# Fitting a minibinder to a HamA domain

A phenylalanine on one of the target's helices formed the centrepiece of this site, with a tryptophan nearby and charged side chains around the rim. The target was an anti-bacteriophage protein A/HamA C-terminal domain-containing protein from Bacteroidota, and its sequence may represent just one domain. The structures and binding effects described here were all computed, and none was measured.

Target sequence: MSNKIWNFDILVDDCFVNFNTKKQEINPDHNDRLLSVANGFEDGSWRYRQFKEFVFSNIAETALSAQEREKLIDNDYGRLIEAAKHLRLVDKEQNGKGSEIAEIILYGIMKNHYKALSAIPKIFYKQNDNDNAKGSDSVHIVIDPNGGFQLWLGEAKFYNSLEDARLYEPINSVEQMLRKPIMKKECGIMTNLNELDKQIENQTLLKKIKECFDENTSIDEIKPKLHIPILLLHECQITASTTEMSDEYKNSIISFHRDRAHSFFKKQINKLSSVHKYSEINFHLILFPVPDKTKIVNWFISQAKKSQK

Starting minibinder, 75 residues: GVTEEEGRRRVREMRRELQEALRAVDPGDPELREDLEAHIFLLYLLEDIITEDVARRYLPLHTRATERVMERFRS

Computed backbone of the complex, before any changes:
């Protein structure tokens, strides 16, 4: 009844090949997709409360799985508290970057749009505080309607613009995921979670998923099942100067995001298309505009600072 | 049910109770201090977004969680 936390519009959900107007520069495969997500407006203002509620709900929903039904279970409550500790403390030297907000948003998009299994985002684990190398920001399993599965390894960034110079960082992250055994570490986390066993009744499929995550499995065998979502949450002057969800606004964002997707995929294809089995991997650029990055980040940080005193 | 205003009041009451506990917590128990701080953080977030629907959904959980952490504090 009151479980509708998704209040965003999908402005684009399409293969890049279908909207690429600069085909002489690149000829992409059908595996490159753009998802353009936009929050709404109310009473002349961007819906900050609904955005904040989405952030909070994804923290709470992750930790409050089925066990809130009868009582608080220490494990679920403990995960909520550990996530909150991580969000408050890790960013003390990086105050104002907002990467944790973007990671929470990506988790919410994975769960609500892509229907990913209820996996726990990596921002809720302590592992990264003591690890020599960072992996992806999220690891999820999505079950195909036909009974197959997809492995989703994602990254999220929160930028104050989407100028061309910004696009190299997320592309470098994609490169790292493809050329290092980081994927095997991430898969190891997933195989050790009881949650897969509880969510997947098809034993043949469950066995295939666990074999895919086996330490000895070649990354080349994973690539056909691999989906790499890159979320770029970003400050956007078009959104900052708008007071309602008009057709003019929607068309401006669609045009802007299609242009940014062209720049992103051109750079990605130029850098990475020689990777073995590149055309079998599925890439998702997810663009989500906000009016004021500083306001959103300061809101989140100020709540954490208040909690210490 | 719970109105938006009543939900906000109850969240504020829980937050203030935990803040009093935080000021009194034993310096030798950093784990409890961190748990209190994290819980207070979540209550600040919840307060800022409260509506009737949000309160109905999350207030029971946070009420129980507050009771549990206060039991640890008092013990």
């Amino acid at each position: 009844m009151s479980n509708k936390i998704w209040n965003f519009d999908i402005l684009v959900d399409d293969c890049f090949v279908n909207f690429n107007t600069k085909k002489q520069e690149i000829n992409p495969d059908h595996n490159d997709r753009l998802l353009s997500v936009a929050n709404g407006f109310e009473d002349g203002s961007w819906r900050y409360r609904q955005f904040k509620e989405f952030v909070f709900s994804n923290i709470a929903e992750t930790a409050l799985s089925a066990q809130e039904r009868e009582k608080l279970i220490d494990n679920d409550y403990g995960r909520l508290i550990e996530a909150a500790k991580h969000l408050r403390l890790v960013d003390k030297e990086q105050n104002g970057k907002g990467s944790e907000i973007a990671e929470i948003i990506l988790y919410g998009i994975m769960k609500n749009h892509y229907k990913a299994l209820s996996a726990i985002p990596k921002i809720f684990y302590k592992q990264n505080d003591n690890d020599n190398a960072k992996g992806s920001d999220s690891v999820h399993i999505v079950i195909d309607p036909n009974g197959g599965f997809q492995l989703w390894l994602g990254e999220a960034k929160f930028y104050n613009s989407l100028e061309d110079a910004r696009l190299y960082e997320p592309i470098n992250s994609v490169e790292q995921m493809l050329r290092k055994p980081i994927m095997k570490k991430e898969c190891g986390i997933m195989t050790n979670l009881n949650e897969l066993d509880k969510q997947i009744e098809n034993q043949t499929l469950l066995k295939k998923i666990k074999e895919c995550f086996d330490e000895n499995t070649s990354i080349d065998e994973i690539k056909p099942k691999l989906h790499i979502p890159i979320l770029l949450l970003h400050e956007c002057q078009i959104t900052a100067s708008t007071t309602e969800m008009s057709d003019e606004y929607k068309n401006s964002i669609i045009s802007f995001h299609r242009d940014r997707a062209h720049s992103f995929f051109k750079k990605q294809i130029n850098k990475l298309s020689s990777v073995h089995k590149y055309s079998e991997i599925n890439f998702h650029l997810i663009l989500f505009p906000v009016p004021d990055k500083t306001k959103i980040v300061n809101w989140f940080i100020s709540q954490a600072k208040k909690s210490q005193k | 049910g719970v109105t938006e205003e009543e939900g906000r009041r109850r969240v504020r009451e829980m937050r203030r109770e935990l803040q009093e506990a935080l000021r009194a917590v034993d310096p030798g128990d950093p784990e409890l201090r961190e748990d209190l701080e994290a819980h207070i953080f979540l209550l600040y977030l919840l307060e800022d977004i409260i509506t009737e629907d949000v309160a109905r959904r999350y207030l029971p959980l946070h009420t129980r969680a507050t009771e549990r952490v206060m039991e640890r504090f008092r013990s």

In the starting model, the binder's second helix ran across the site. Its L45, L46 and I49 lay against that phenylalanine, the target's F56, while its F41 and Y44 met the target's C-terminal helix. The third helix added contacts alongside, and the first reached the target's tail. Every mutation below was made in the binder, and each design was built on and compared with the current lead, initially the starting sequence.

## 1. Y44E, I49Q and R68K

Together, Y44E, I49Q and R68K made the modelled interaction far weaker. Y44 had rested on the target's Q303, K306 and S307, I49 had covered its K52, E53 and F56, and R68 had formed a salt bridge with its D74. The mutant could not be placed reliably, so its contacts were unknown. Trading two packing side chains for polar ones was plausibly costly, but no single mutation could be blamed.

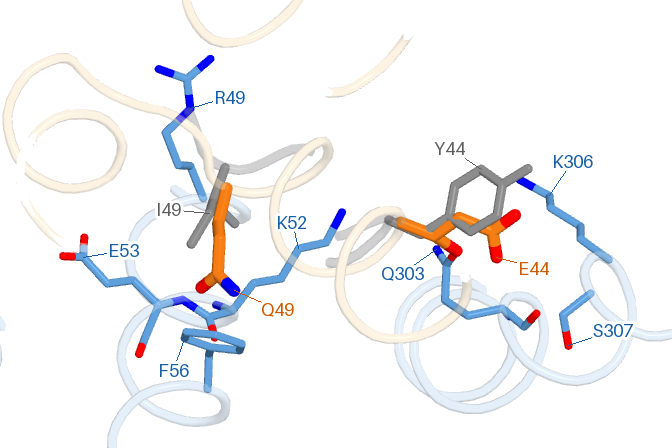
I49Q and Y44E near target K52, E53, F56, Q303, K306 and S307, with old side chains in gray, new ones in orange and target residues in blue. Only one of the repeated predictions is pictured each time, with dashes for its possible hydrogen bonds; the discussion ignores those that don't recur across predictions.

## 2. I40H

With I40H, the modelled interaction got weaker. The isoleucine, in the second helix, had packed against the target's S307. Histidine kept that contact and added a hydrogen bond to the serine's backbone, but the binder's E37 lost its own bond to that backbone and its contact with target Q308. The new bond may simply have come at the expense of a better arrangement.

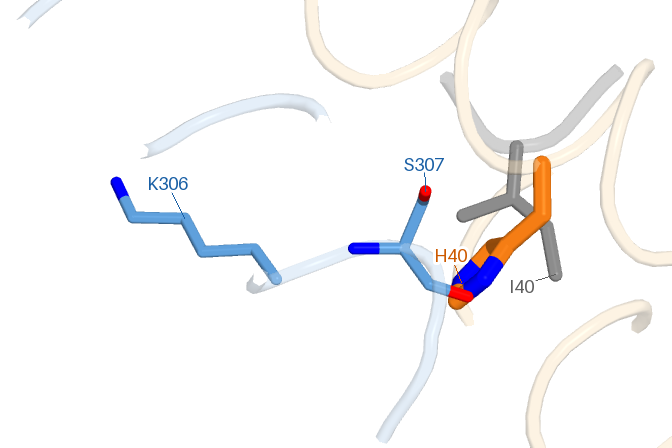
I40H beside target K306 and S307.

## 3. L22E

L22E weakened the modelled interaction. From the first helix, leucine had leaned on the target's Q308 and K309, whereas glutamate only grazed S307 and K309 and made no salt bridge to the lysine. The binder's E37 again lost its hold on target S307 and Q308. Nonpolar surface seemed more useful here than a complementary charge.

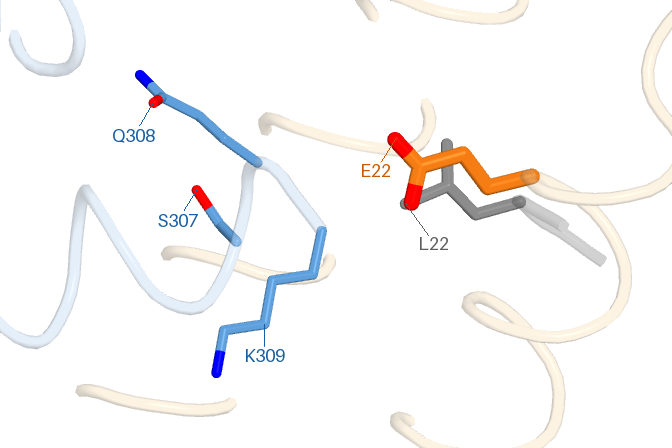
L22E near target S307, Q308 and K309.

## 4. I49K

The modelled interaction became much weaker with I49K alone. Isoleucine, at the end of the second helix, had packed on the target's K52, E53 and F56. The binder now adopted another pose, with the lysine against target D76, Y77 and L80. A positive charge was probably a poor fit between an aromatic ring and another lysine, even with a glutamate close by.

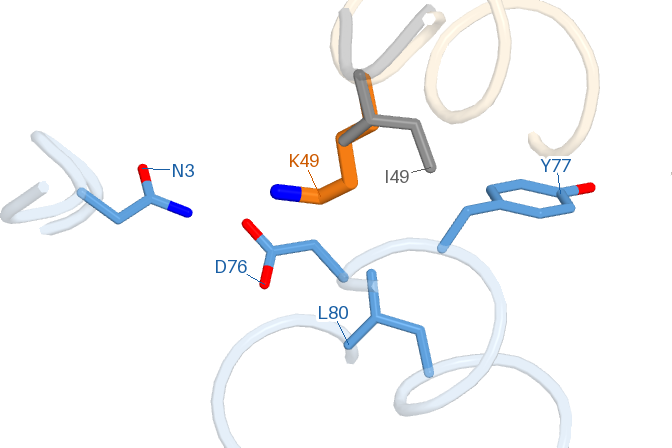
I49K with target N3, D76, Y77 and L80, the old binder overlaid on the new pose.

## 5. D35S

D35S left the modelled interaction essentially unchanged. The aspartate, early in the second helix, had touched the target's I81 and paired with K85, but it also sat near the like-charged E82. Serine only brushed I81 and K85, while the binder's V69 gained contact with target Y77. Losing an attraction and a repulsion together may have evened out. The mutation was not kept.

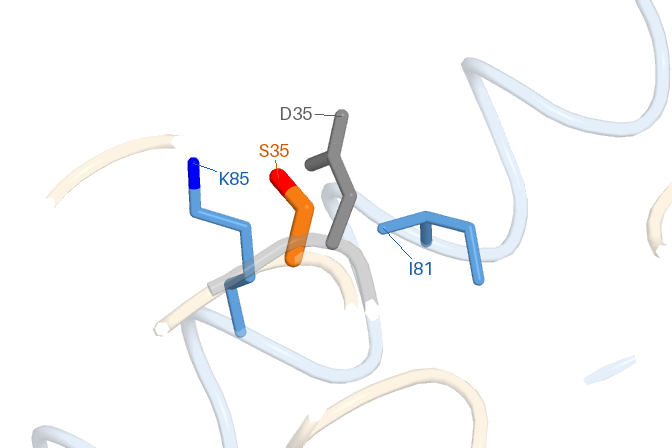
D35S beside target I81 and K85.

## 6. E37Y, F41W and I49R

Combining E37Y, F41W and I49R weakened the modelled interaction sharply. E37 had formed a salt bridge with the target's R88, F41 had nestled among its R88, F300, Q303 and A304, and I49 had lain on its F56. No dependable pose emerged for the mutant. Arginine at 49 may have repeated the trouble seen with lysine, though the lost salt bridge and the larger ring could also have mattered.

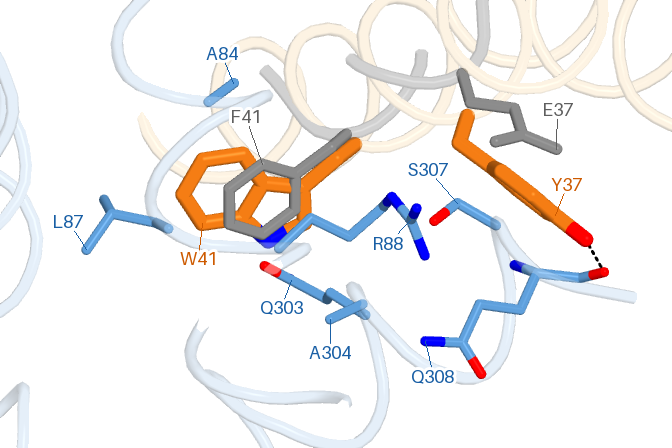
F41W and E37Y among target A84, L87, R88, Q303, A304, S307 and Q308.

## 7. I49L

Even the conservative I49L gave a weaker modelled interaction. Leucine reached the same target residues, K52, E53 and F56. However, the binder's D48 lost its salt bridge to target K52, and binder T51 and E34 came away from target R49 and K85, respectively. Isoleucine branches at the beta carbon and leucine one carbon farther out, so shape appeared to matter as well as hydrophobicity.

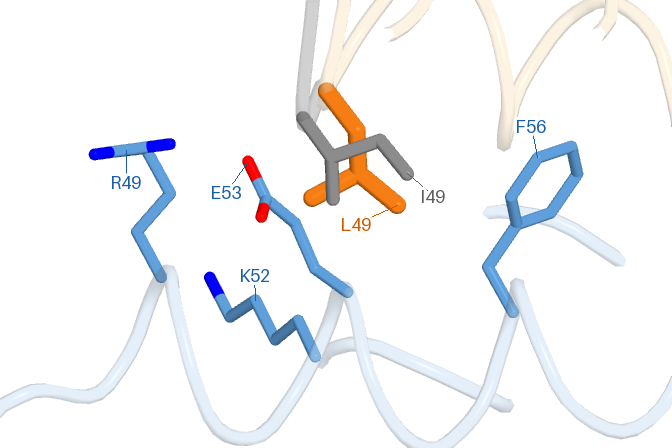
I49L with target R49, K52, E53 and F56.

## 8. L46M

The modelled interaction grew stronger with L46M. Both side chains packed from the second helix onto the target's F56, and the only other difference was that binder A38 lost contact with target A84. The contacts did not explain the gain, although a flexible, sulfur-containing chain often settles well against an aromatic ring. This design became the current lead.

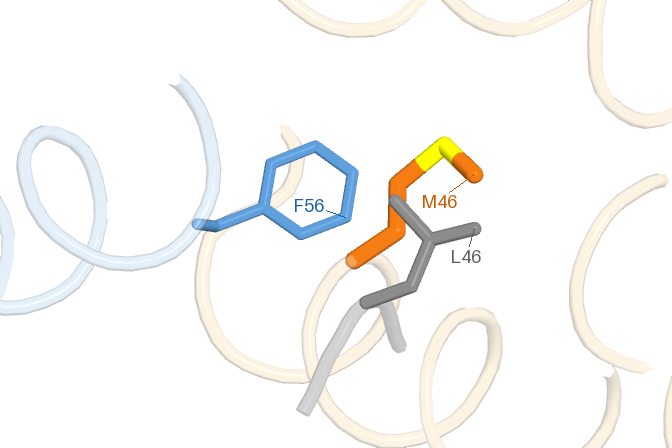
L46M against target F56.

## 9. H39S

H39S strengthened the modelled interaction further. The histidine had touched the target's Y77 and I81 in the starting model, but had no consistent partner in the current lead. Serine made only glancing contact with I81, while the neighbouring binder residue A38 regained target A84. Removing an idle ring perhaps let the second helix sit closer. H39S was carried forward with L46M.

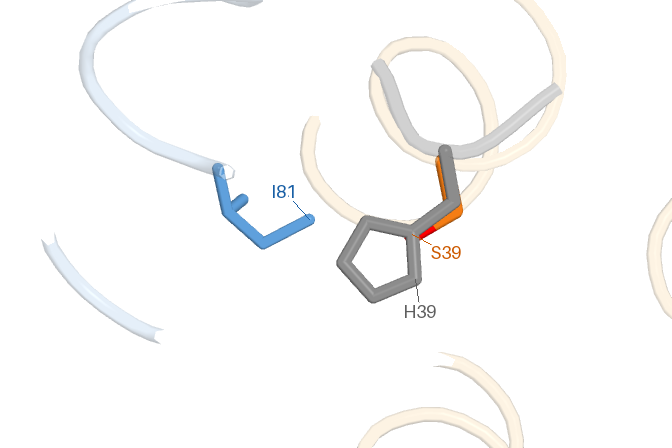
H39S near target I81, the old binder overlaid on the new pose.

## 10. E37D

E37D produced a weaker modelled interaction. Aspartate preserved the salt bridge to the target's R88, but lost the hydrogen bond to the S307 backbone and the packing on Q308. The binder's Y44 also slipped off target S307. Glutamate's extra methylene probably allowed it to span the arginine and the C-terminal helix, which charge alone could not do.

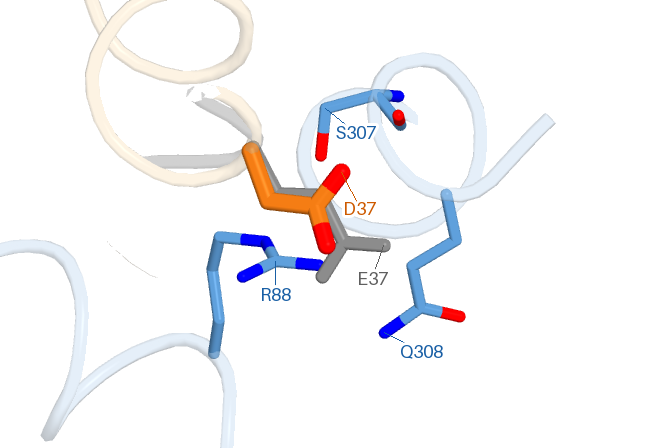
E37D with target R88, S307 and Q308.

## 11. Y44F, I49V and H62F

Y44F, I49V and H62F together yielded a stronger modelled interaction. F44 kept the tyrosine's contacts with target Q303, K306 and S307, suggesting that the hydroxyl was dispensable. V49, beta-branched like isoleucine, retained target K52, E53 and F56 but no longer touched R49. In the third helix, F62 added target A60 to the histidine's partners, F56 and L80, a nonpolar patch that should suit phenylalanine.

Elsewhere, binder I50 gained a backbone hydrogen bond with target R49 and binder V54 reached F56, while binder Y58 lost its hydrogen bond to target S57. The credit could not be divided among the mutations, and all three entered the current lead.

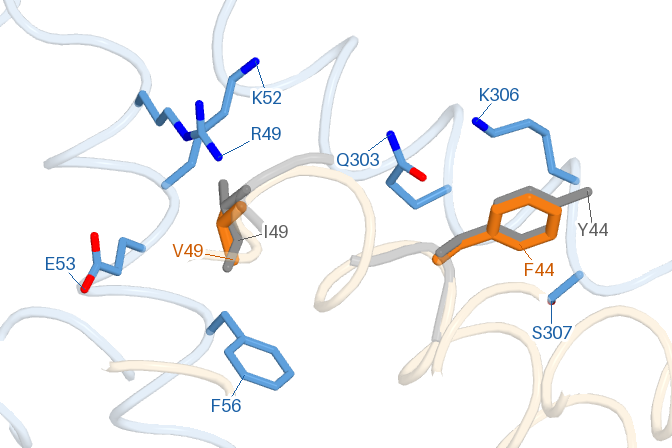
I49V and Y44F with target R49, K52, E53, F56, Q303, K306 and S307.

## 12. L22Y

After L22Y, the modelled interaction was about as strong as before. Leucine had touched the target's Q308, and tyrosine covered both Q308 and K309, but binder E37 lost its contact with Q308. Unlike glutamate, the ring presumably supplied enough packing surface to stand in for leucine. It brought no net benefit and was not retained.

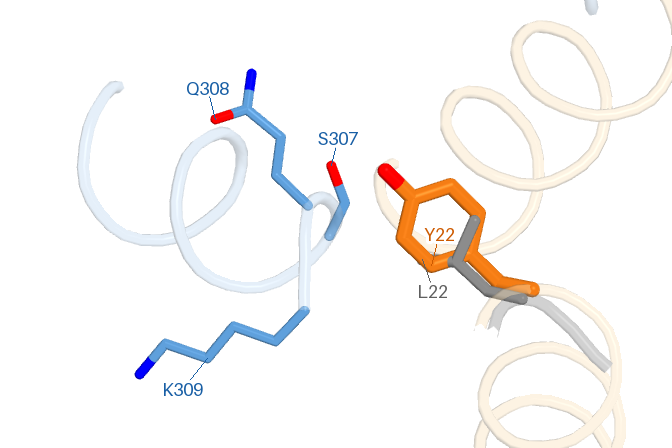
L22Y near target S307, Q308 and K309.

## 13. R23L

R23L made no appreciable difference to the modelled interaction. Arginine and leucine alike only skimmed the target's K309 from the first helix. Binder L22 lost target Q308 and binder F62 lost target A60, with no evident penalty. Position 23 seemed too peripheral for its charge to matter, and the arginine stayed.

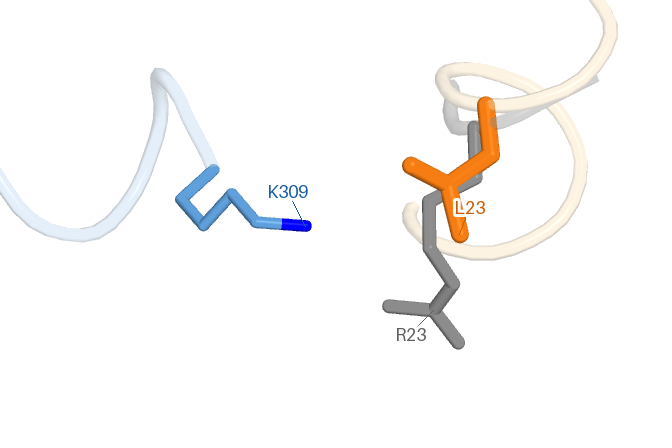
R23L beside target K309.

## 14. R8Y

The modelled interaction held steady with R8Y. The first-helix arginine had been close to the target's R49, a potential repulsion, while tyrosine found no lasting partner. Binder F41 picked up target L87. Repulsion between flexible, probably solvated side chains may have cost little to begin with, and the current lead was unchanged.

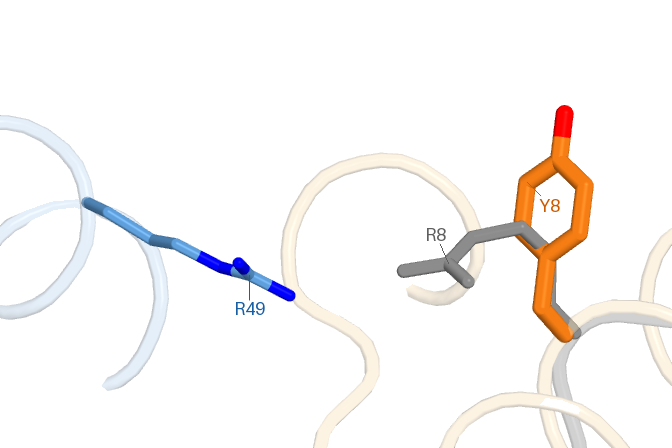
R8Y near target R49.

## 15. E31D, D48E and V49A

The trio of E31D, D48E and V49A weakened the modelled interaction. D31 gave up a faint contact with the target's K85. E48 kept the salt bridge to target K52, but packed against W299 where aspartate had hydrogen-bonded to it. A49 still touched target E53 and F56 but fell short of K52. Binder R56 also came near the like-charged target K4, although binder Y58 gained target L64 and a repulsion between binder D53 and target E53 disappeared. The lost hydrogen bond and thinner packing were both plausible causes.

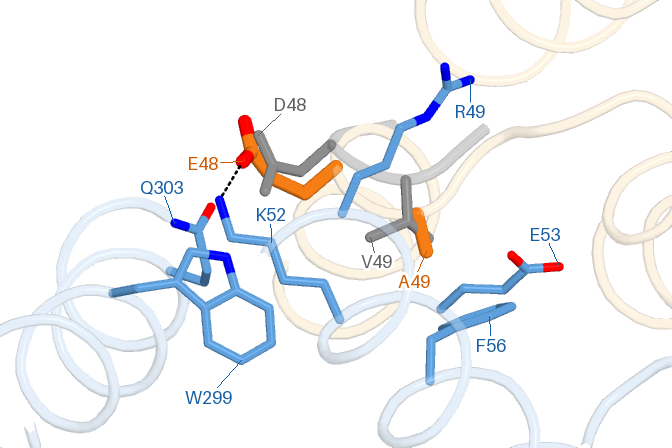
V49A and D48E with target R49, K52, E53, F56, W299 and Q303.

## 16. F41D

Introducing F41D made the modelled interaction weaker. The ring had filled the space among target R88, F300, Q303 and A304. Aspartate instead hydrogen-bonded to target S302 and the backbone of Q303 and A304. Meanwhile, binder E37 lost target S307 and Q308, and binder A38 lost target A84. The new polar bonds apparently could not repay the loss of aromatic packing.

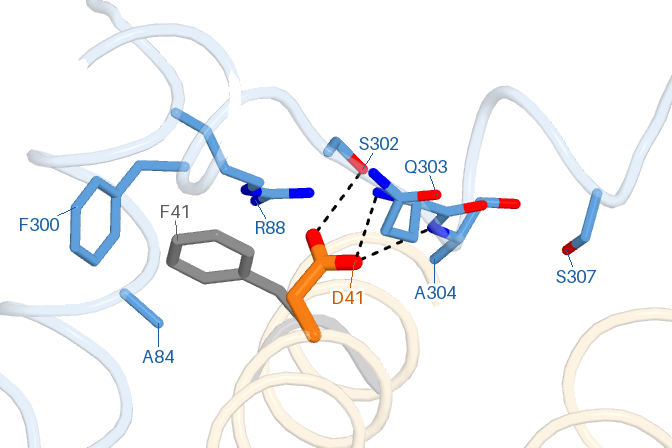
F41D among target A84, R88, F300, S302, Q303, A304 and S307.

## 17. R23L, D35E and M46I

A weaker modelled interaction followed R23L, D35E and M46I. L23 again just grazed the target's K309. E35 stayed on target I81 but exchanged the K85 salt bridge for a hydrogen bond to Y77. I46 still met target F56, yet binder V54 lost that ring, and binder F44 and L22 lost target Q303 and Q308, respectively. New contacts from binder E34 and F41 did not compensate. Because R23L had been neutral alone, suspicion fell on D35E, M46I or the combination.

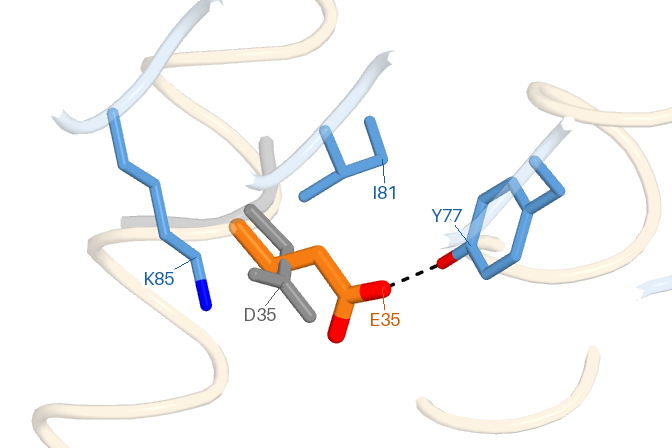
D35E with target Y77, I81 and K85.

## What the predictions favored

The best overall was design 11, carrying H39S, Y44F, L46M, I49V and H62F. Its modelled interaction was far stronger than that of the starting binder, and its interface was predicted with confidence.

Final sequence: GVTEEEGRRRVREMRRELQEALRAVDPGDPELREDLEASIFLLFLMEDVITEDVARRYLPLFTRATERVMERFRS

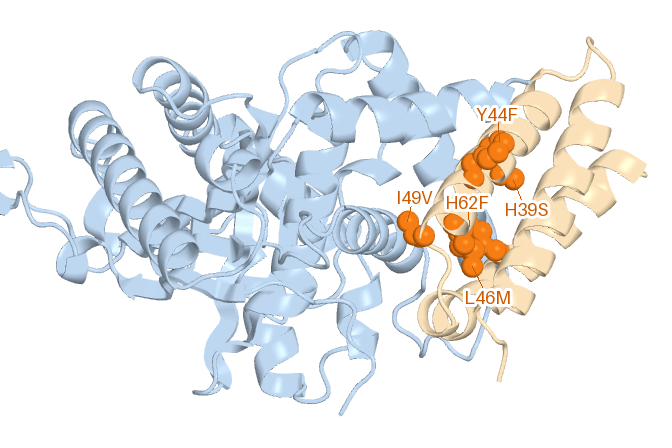
The final complex, with the target in pale blue, the binder in pale orange and side chains that differ from the start as orange spheres.

Above all, the predictions favored a well-fitted nonpolar cover for the target's F56, supplied by binder L45, M46, V49, V54, Y58 and F62. Methionine outperformed leucine at 46, and position 49 did best with beta-branched isoleucine or valine. Against the target's C-terminal helix, the preferred designs kept aromatic rings at 41 and 44, isoleucine at 40 and leucine or tyrosine at 22. A small serine suited position 39.

Around this core, the models favored glutamate at binder position 37, long enough to reach both target R88 and S307. The best design also retained binder D48 against target K52 and W299, and binder R68 against target D74, though neither was tested alone. The single mutations at binder positions 8, 23 and 35 changed little.

The predictions argued against charge at the packing positions 22, 41 and 49, against shortening E37, and against gaining a hydrogen bond at the cost of established contacts.